# Minibinder designs against a bacterial FCP1 homology domain-containing protein

Target, an FCP1 homology domain-containing protein from bacteria: MKLYLDIDGVLLTSRQTKAAENVEELIIFAVQNFDCYWLTTHCKGNARQALNYLKNYFPINIVDVLRKVKATNWDTLKTEGIDFSSNFIWLEDYPLNAEKLVLKKNKSLNNLIEINLNQEHELLNIVKKLKILINEQHLKLI

Starting binder: SALRARVRRVAELLLDEFEDAAGEGNKHKMQKILDRFLYFMSRVAGIAPEFLEKQKKKMEKIIAEN

Predicted complex (target, then binder):
């Protein structure tokens, strides 16, 4: 299953930019269990750009885990970088209305998980949701 | 030209989304849309840097006043 990751408002807080609470647990779990891709203005075709930015906020062991996250190419809408032929999840705090319309047209609006870092334990709850989705995908093989 | 028409449509889309976020009083969303706008426009050939900087400052002022 592919996992598309935003940075701002998902891995880093928007106000006084810093590592989001419990972000290391999310990063480790995501990279271990999903085929991870950047969907961020910090990466267009060059994952090194995203890592160089994140070095300012994360310890080296977490940056090393993130080296497995792949680049995407998109121009106007982040949905341009999504492979709609694959099963995927997208973690994003503020998708554009235009992006939500593309997801709806592709019957993929439920593949979007909107992140609100102001919610208590937000990223731990996201890890729980992702664990459920992996378990459900495993059961479909039966 | 087809290219300039596309650039205009994209700029209008992003500015409409920015206005919608301003109507909601959502400064964080407004900032993310500004980041998308600057990201897109900085890659358009023939855009004057002075125009982009003027537009950036205008939108930043709107965010600050919200």
């Amino acid at each position: 299953m592919k996992l598309y990751l935003d940075i701002d408002g998902v891995l880093l807080t928007s106000r006084q930019t810093k590592a989001a609470e419990n972000v290391e647990e999310l990063i480790i779990f995501a990279v271990q269990n999903f085929d991870c891709y950047w969907l961020t203005t910090h990466c267009k075709g060059n994952a090194r750009q995203a890592l160089n930015y994140l070095k300012n906020y994360f310890p080296i062991n977490i940056v090393d885990v993130l080296r497995k996250v792949k680049a995407t190419n998109w121009d106007t809408l982040k949905t341009e970088g999504i492979d709609f032929s694959s099963n995927f999840i997208w973690l994003e705090d503020y998708p554009l209305n235009a992006e939500k319309l593309v997801l709806k047209k592709n019957k993929s609006l439920n593949n979007l998980i909107e992140i609100n870092l102001n919610q208590e334990h937000e990223l731990l709850n996201i890890v729980k949701k992702l664990k459920i989705l992996i378990n459900e995908q495993h059961l479909k093989l039966i | 030209s087809a290219l300039r028409a596309r650039v205009r449509r994209v700029a209008e889309l992003l500015l409409d989304e920015f206005e919608d976020a301003a109507g909601e009083g959502n400064k964080h969303k407004m900032q993310k849309i500004l980041d998308r706008f600057l990201y897109f426009m900085s890659r358009v050939a023939g855009i004057a840097p002075e125009f982009l900087e003027k537009q950036k400052k205008k939108m930043e002022k709107i965010i600050a006043e919200n």

All structures and binding changes described here are computed predictions, not measurements.

1. R6E leaves predicted binding about the same. Binder Arg6, on helix 1, only grazes target Thr76, and the glutamate finds no lasting partner. Binder His28 also loses contact with target Ser14. Position 6 seems peripheral enough to tolerate a charge reversal, and the starting binder remains the incumbent, the best design so far.

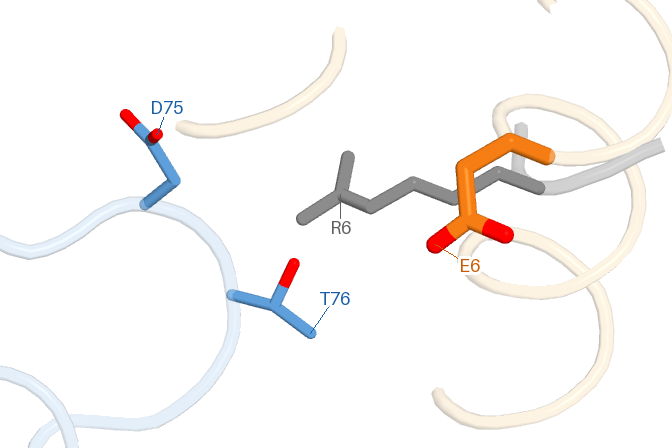
R6E near target Asp75 and Thr76, with the old side chain in gray, the new one in orange and target residues in blue. Each close-up shows one of several predicted models, with close polar atoms joined by dashes; some don't hold up in repeat predictions, and the text doesn't count them.

2. E17R is predicted to destabilize the complex. On binder helix 1, Glu17 rests against target Leu96 and Asn97 and hydrogen-bonds to the backbone of Asn97 and Ala98. Arginine keeps none of this, probably because its side chain cannot accept hydrogen bonds from backbone NH groups as a carboxylate can. New contacts from binder Ile33 to target Tyr94 and binder Ser42 to target Lys44 do not compensate.

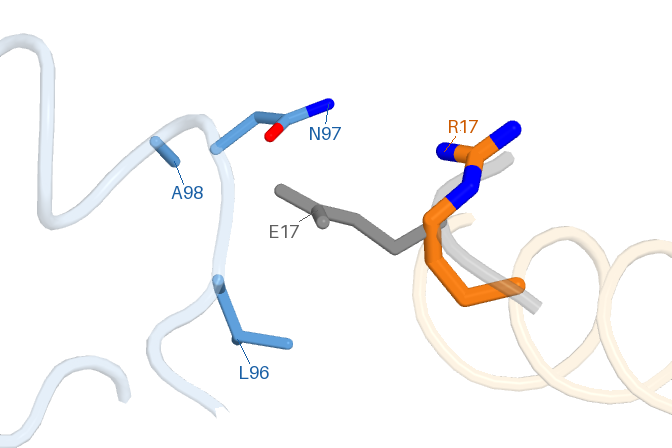
E17R with target Leu96, Asn97 and Ala98.

3. With K29Y+Y39M, predicted binding is weaker. Both swaps are on binder helix 2. Tyr29 keeps the lysine's contact with target Tyr94, reaches Leu96 and hydrogen-bonds to the target backbone at Pro95 and Asn97. Binder Met39 meets target Thr41, Lys44 and Trp74 as the tyrosine does, while binder His28 leaves target Ser14. The contacts do not readily explain the decline, and neither swap can be singled out.

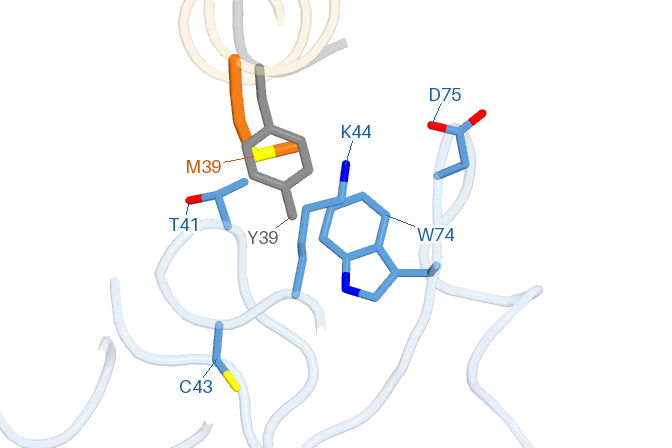
Y39M among target Thr41, Cys43, Lys44, Trp74 and Asp75.

4. R36Q+Y39F is predicted to stabilize the complex. Binder Arg36, on helix 2, forms a salt bridge with target Glu99 but lies against the positively charged Lys78. Glutamine keeps the contacts with target Trp74 and Leu96 and hydrogen-bonds to Glu99 and the Thr76 backbone. Binder Phe39 retains the tyrosine's target neighbors, Thr41, Lys44 and Trp74. Binder Phe40 now meets target Asp75, and binder Ser42 hydrogen-bonds to target Lys44. Relief of charge repulsion is a plausible cause, although the credit belongs to the pair. This design becomes the incumbent.

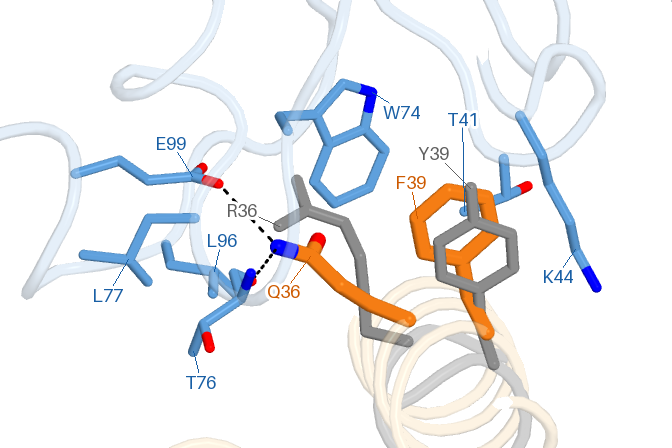
R36Q+Y39F with target residues including Thr41, Lys44, Trp74, Thr76, Leu96 and Glu99.

5. E17W is predicted to be very harmful. The swap removes the binder carboxylate that bonds to the backbone of target Asn97 and Ala98 and substitutes a bulky ring. The binder can no longer be placed reliably on the target, so the tryptophan's contacts are unknown. Loss of a polar anchor is a likely explanation.

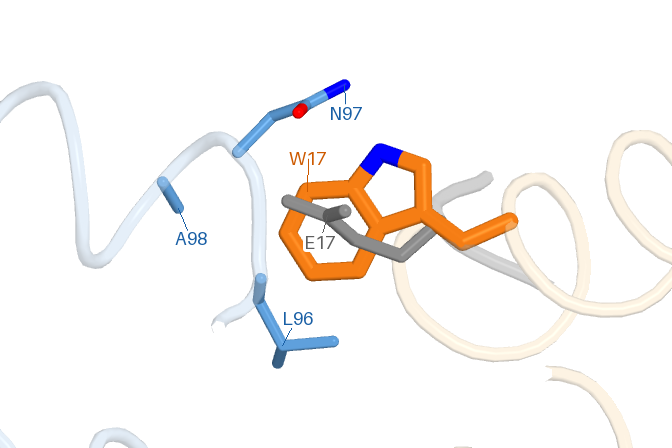
E17W with target Leu96, Asn97 and Ala98.

6. N26Y+I33V is predicted to be harmless, with no clear gain. Asn26, in the binder loop before helix 2, touches target Tyr94, whereas tyrosine there settles against nothing on the target. On helix 2, Val33 reaches target Leu96 just as isoleucine does. Binder Lys29 gains a hydrogen bond to target Asn97 and binder Gln36 meets target Lys78, while binder His28 leaves target Ser14. Gains and losses may cancel, and neither swap is kept.

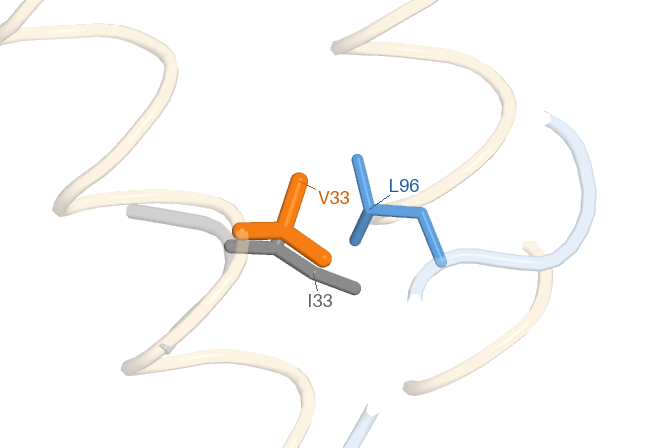
I33V beside target Leu96.

7. Predicted binding is weaker with L13V. Leu13, on binder helix 1, sits against target Ala98, which the shorter valine hardly reaches. Alanine offers only a methyl group, so the binder probably has to supply the length for this nonpolar contact. Valine also suits a helix less well than leucine.

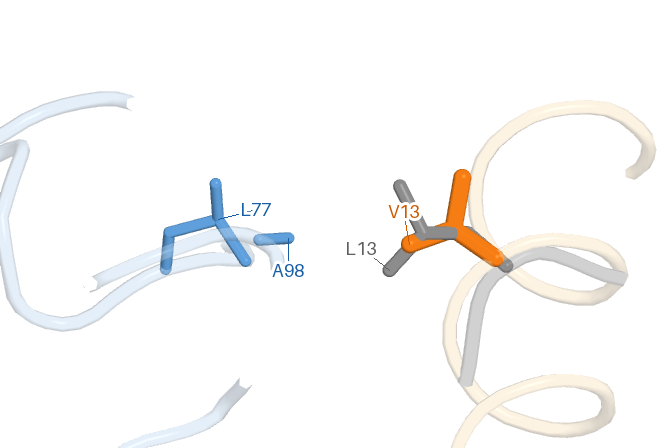
L13V with target Leu77 and Ala98.

8. K29L+R43K is predicted to be harmful. On binder helix 2, Leu29 preserves the contact with target Tyr94. Binder Lys43 keeps the arginine's salt bridge with target Asp75 and adds a hydrogen bond to the Trp74 backbone. The losses lie elsewhere: binder Arg6 gives up a salt bridge it makes with target Asp75 in the incumbent, and binder His28 parts from target Ser14. These may matter, but cannot be traced to either swap alone.

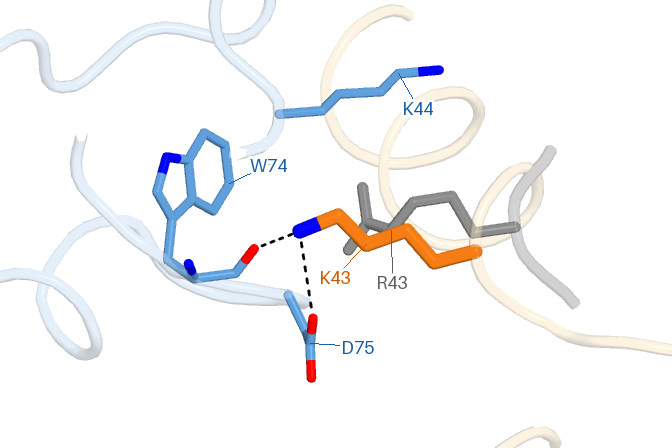
R43K near target Lys44, Trp74 and Asp75.

9. L13R+Q36M is predicted to destabilize the complex severely. Arginine brings a charge to where binder Leu13 meets target Ala98, and methionine lacks the amide with which binder Gln36 bonds to target Glu99 and the Thr76 backbone. Either change could be costly, but the modelled arrangement is too uncertain to show what the new side chains do.

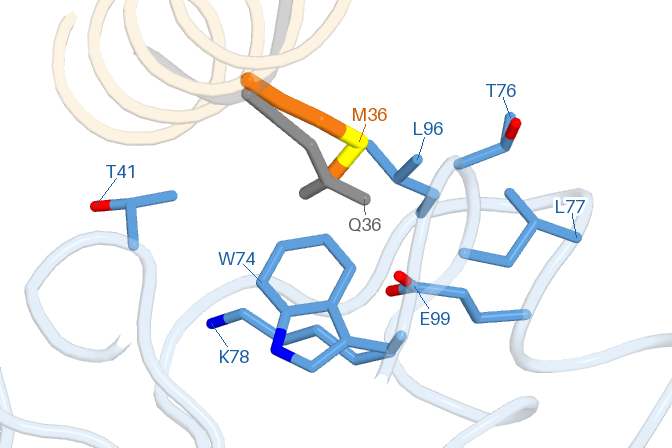
Q36M, with the variant laid onto the earlier design's pose, among target residues including Trp74, Thr76, Leu96 and Glu99.

10. Q36R+F39R weakens predicted binding. Binder Arg36 trades the glutamine's hydrogen bonds for a salt bridge with target Glu99, touches Thr41 and again crowds Lys78. Binder Arg39 keeps the phenylalanine's contacts and adds hydrogen bonds to the backbone of target Trp74 and Asp75, while binder Ser42 loses its bond to target Lys44. Both arginines lie beside target lysines, so repulsion may outweigh the added bonds.

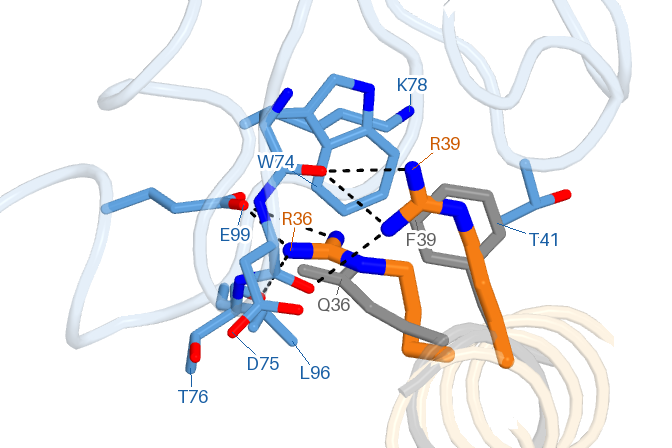
Q36R+F39R with target residues including Trp74, Asp75, Lys78 and Glu99.

11. With E17L, predicted binding is much weaker, and no trustworthy placement of the binder emerges. Leucine might seem a good partner for target Leu96, but its side chain cannot hydrogen-bond to the backbone of Asn97 and Ala98. Basic, aromatic and aliphatic replacements all fall short of binder Glu17, which suggests that those hydrogen bonds are its main contribution.

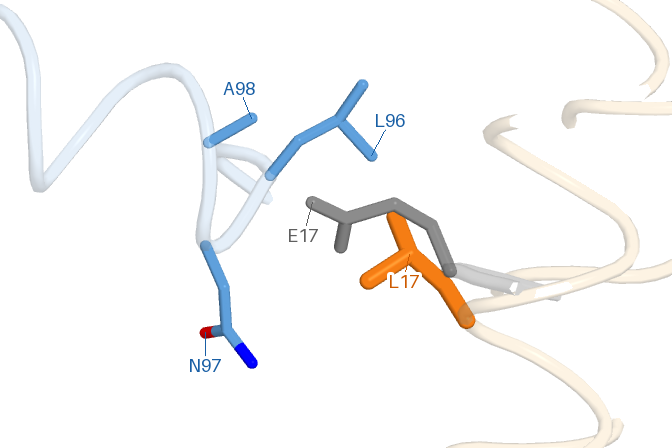
E17L with target Leu96, Asn97 and Ala98.

12. K29V is predicted to be very harmful. Binder Val29 still touches target Tyr94, as the lysine does, but binder Asn26 loses its hold on that residue. This small change hardly explains so large a drop, especially as design 6 tolerates losing the same contact. A short, branched side chain may cover Tyr94 poorly or unsettle this end of binder helix 2.

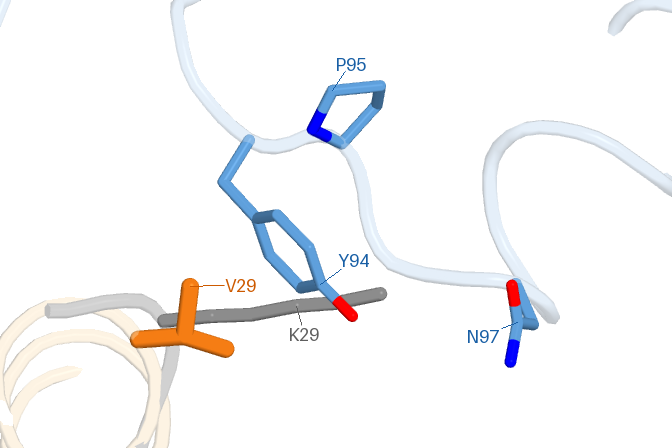
K29V beside target Tyr94, Pro95 and Asn97.

13. D20S+F39W is predicted to destabilize the complex. Position 20, on binder helix 1, only brushes target Asn97 as either aspartate or serine. Binder Trp39 adds target Cys43 to the phenylalanine's contacts with Thr41, Lys44 and Trp74, but the hydrogen bond from binder Ser42 to target Lys44 disappears. The larger ring may fit less comfortably, although a cost from D20S cannot be excluded.

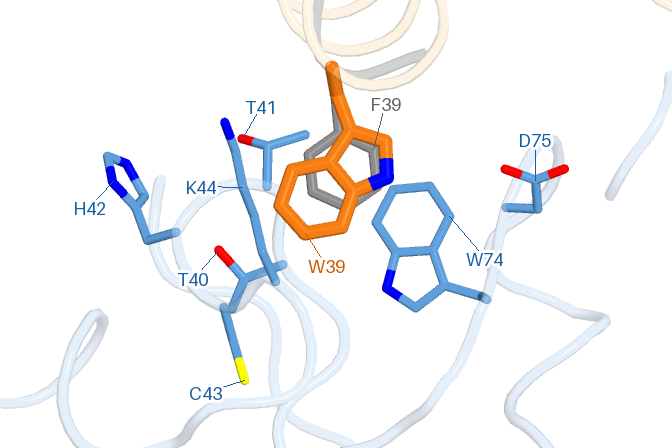
F39W among target residues including Thr41, Cys43, Lys44 and Trp74.

14. N26V+K32D makes predicted binding far weaker. Lys32, on binder helix 2, forms salt bridges with target Asp6, Glu92 and Asp93 and hydrogen-bonds to the Asp8 backbone, despite having target Lys78 nearby. Aspartate loses these bonds and puts a negative charge next to Asp93. Binder Val26 lacks the asparagine's contact with target Tyr94. Farther away, target Asp75 exchanges binder Arg6 and Phe40 for Phe39, and binder Leu14 meets target Thr76. Charge reversal in an acidic pocket is the likeliest cause, though it is not tested alone.

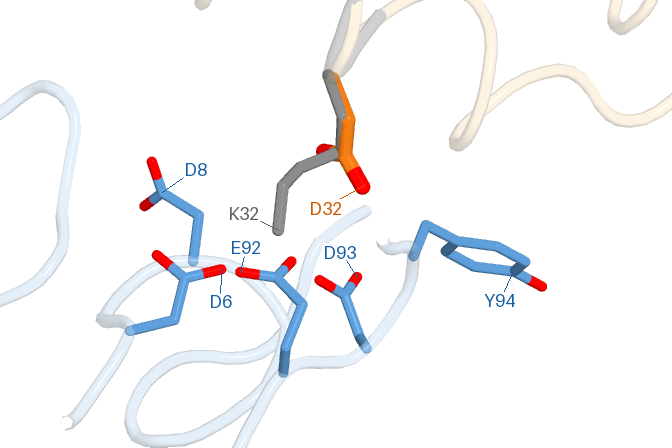
K32D with target Asp6, Asp8, Glu92, Asp93 and Tyr94.

15. F40Y makes predicted binding far stronger. On binder helix 2, Tyr40 lies against target Asp75 as the phenylalanine does. Binder Arg6 and Arg43 lose their salt bridges with that aspartate, and binder Ser42 loses its hydrogen bond to target Lys44, so the contacts do not account for the gain. A ring bearing a hydroxyl may suit this polar surface better, although no new hydrogen bond is seen. The design becomes the incumbent, carrying R36Q+Y39F+F40Y.

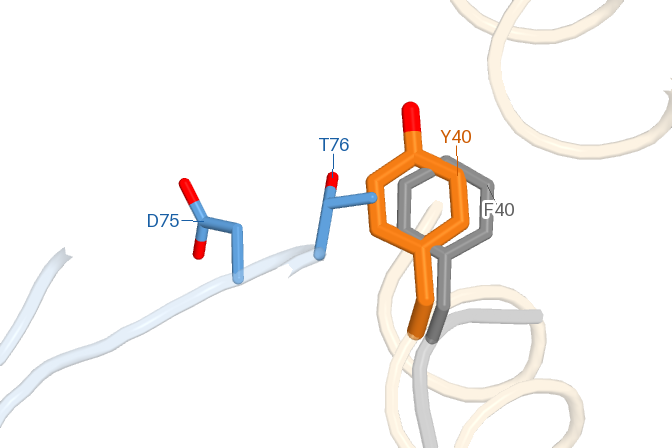
F40Y beside target Asp75 and Thr76.

16. H28M is predicted to destabilize the complex greatly. In the incumbent, His28 on helix 2 nestles against target Ser14, Arg15 and Tyr94, whereas methionine makes no consistent contact. Binder Asn26 also leaves target Tyr94, and binder Asp35 is no longer close to the like charge of target Asp8. The compact, polar histidine ring appears to help seat this end of the helix.

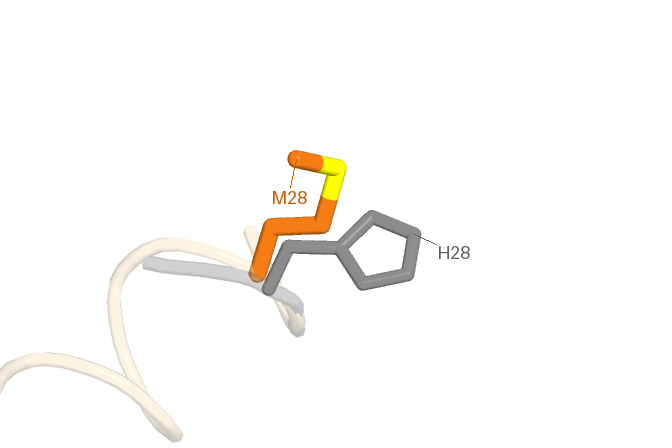
H28M, with the old binder laid onto the new pose and no target residue close enough to draw.

17. V10K+S42E is predicted to be very harmful. On binder helix 1, Lys10 touches target Thr76 as the valine does, and binder Leu14 and Tyr40 now meet that threonine too. Position 42, on helix 2, has no regular target partner before or after the swap. A long, charged side chain may fit poorly in the valine's place, but this design alone cannot separate the swaps.

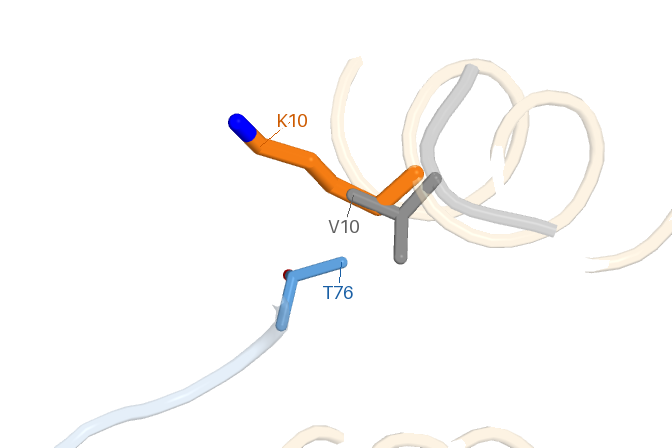
V10K beside target Thr76.

18. S42E alone leaves predicted binding essentially unchanged, and the incumbent stays. Neither serine nor glutamate engages the target consistently. Binder Arg43 gains a hydrogen bond to target Gln49 and binder Val44 touches target Asp75, while binder Leu13 slips off target Ala98. Since S42E is tolerated, the large loss in design 17 most likely comes from V10K, alone or through the combination.

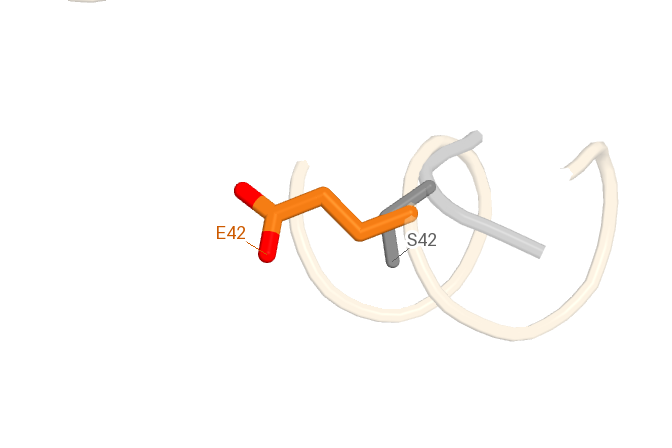
S42E, with no target residue close enough to draw.

19. With R43K+A45K, predicted binding is weaker. Binder Arg43 sits near the like charge of target Lys44, whereas Lys43 forms a salt bridge with target Asp75 and hydrogen-bonds to the Trp74 backbone. Position 45, in the following binder loop, has no settled contact as alanine or lysine. Binder Tyr40 also gains target Thr76, and binder Ser42 bonds to target Lys44. These apparently favorable changes leave the decline unexplained, and neither swap is kept.

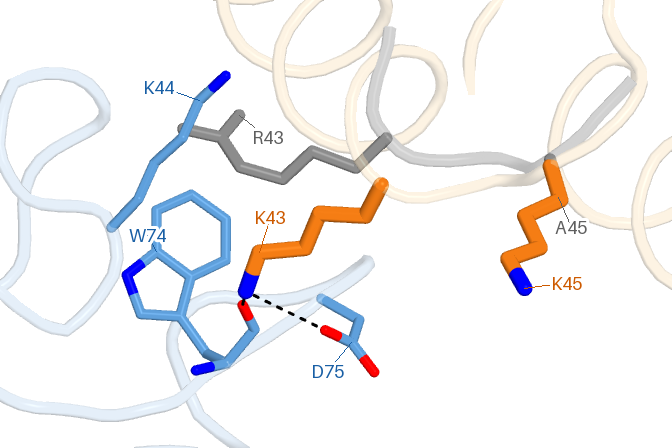
R43K+A45K with target Lys44, Trp74 and Asp75.

The best overall is design 15, which carries R36Q+Y39F+F40Y. Its interface is modelled with confidence, and its predicted binding is far stronger than that of the starting binder.

Final binder: SALRARVRRVAELLLDEFEDAAGEGNKHKMQKILDQFLFYMSRVAGIAPEFLEKQKKKMEKIIAEN

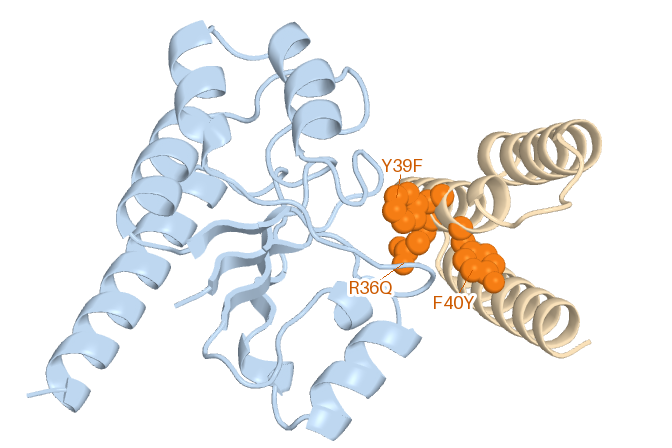
The whole final complex, with the target in pale blue, the binder in pale orange and the side chains changed by R36Q+Y39F+F40Y as orange spheres.

Against this target, the predictions favor an interface carried mainly by binder helix 2. It uses histidine at 28 against target Ser14, Arg15 and Tyr94, lysine at 29 along Tyr94, and a positive charge at 32 in the acidic pocket of Asp6, Glu92 and Asp93. Isoleucine or valine at 33 covers target Leu96. Neutral, hydrogen-bonding glutamine at 36 and phenylalanine at 39 are favored as a pair around target Trp74. Tyrosine at 40, against target Asp75, gives the largest predicted gain.

On binder helix 1, the predictions favor glutamate at 17 to bond with the backbone of target Asn97 and Ala98, a nonpolar side chain with leucine's reach at 13, and probably a small nonpolar one at 10 against target Thr76. Binder positions 6 and 42 tolerate glutamate in the designs that test each alone.

The predictions argue against replacing binder Glu17 or His28, shortening Leu13 or Lys29 to valine, and putting lysine at 10. With less certainty, because the swaps come in pairs, they also disfavor an acid at 32, arginines at 36 and 39 beside the target's lysines, methionine or tryptophan at 39, and lysine at 43. Extra contacts alone are a poor guide, since several designs add hydrogen bonds while their predicted binding weakens.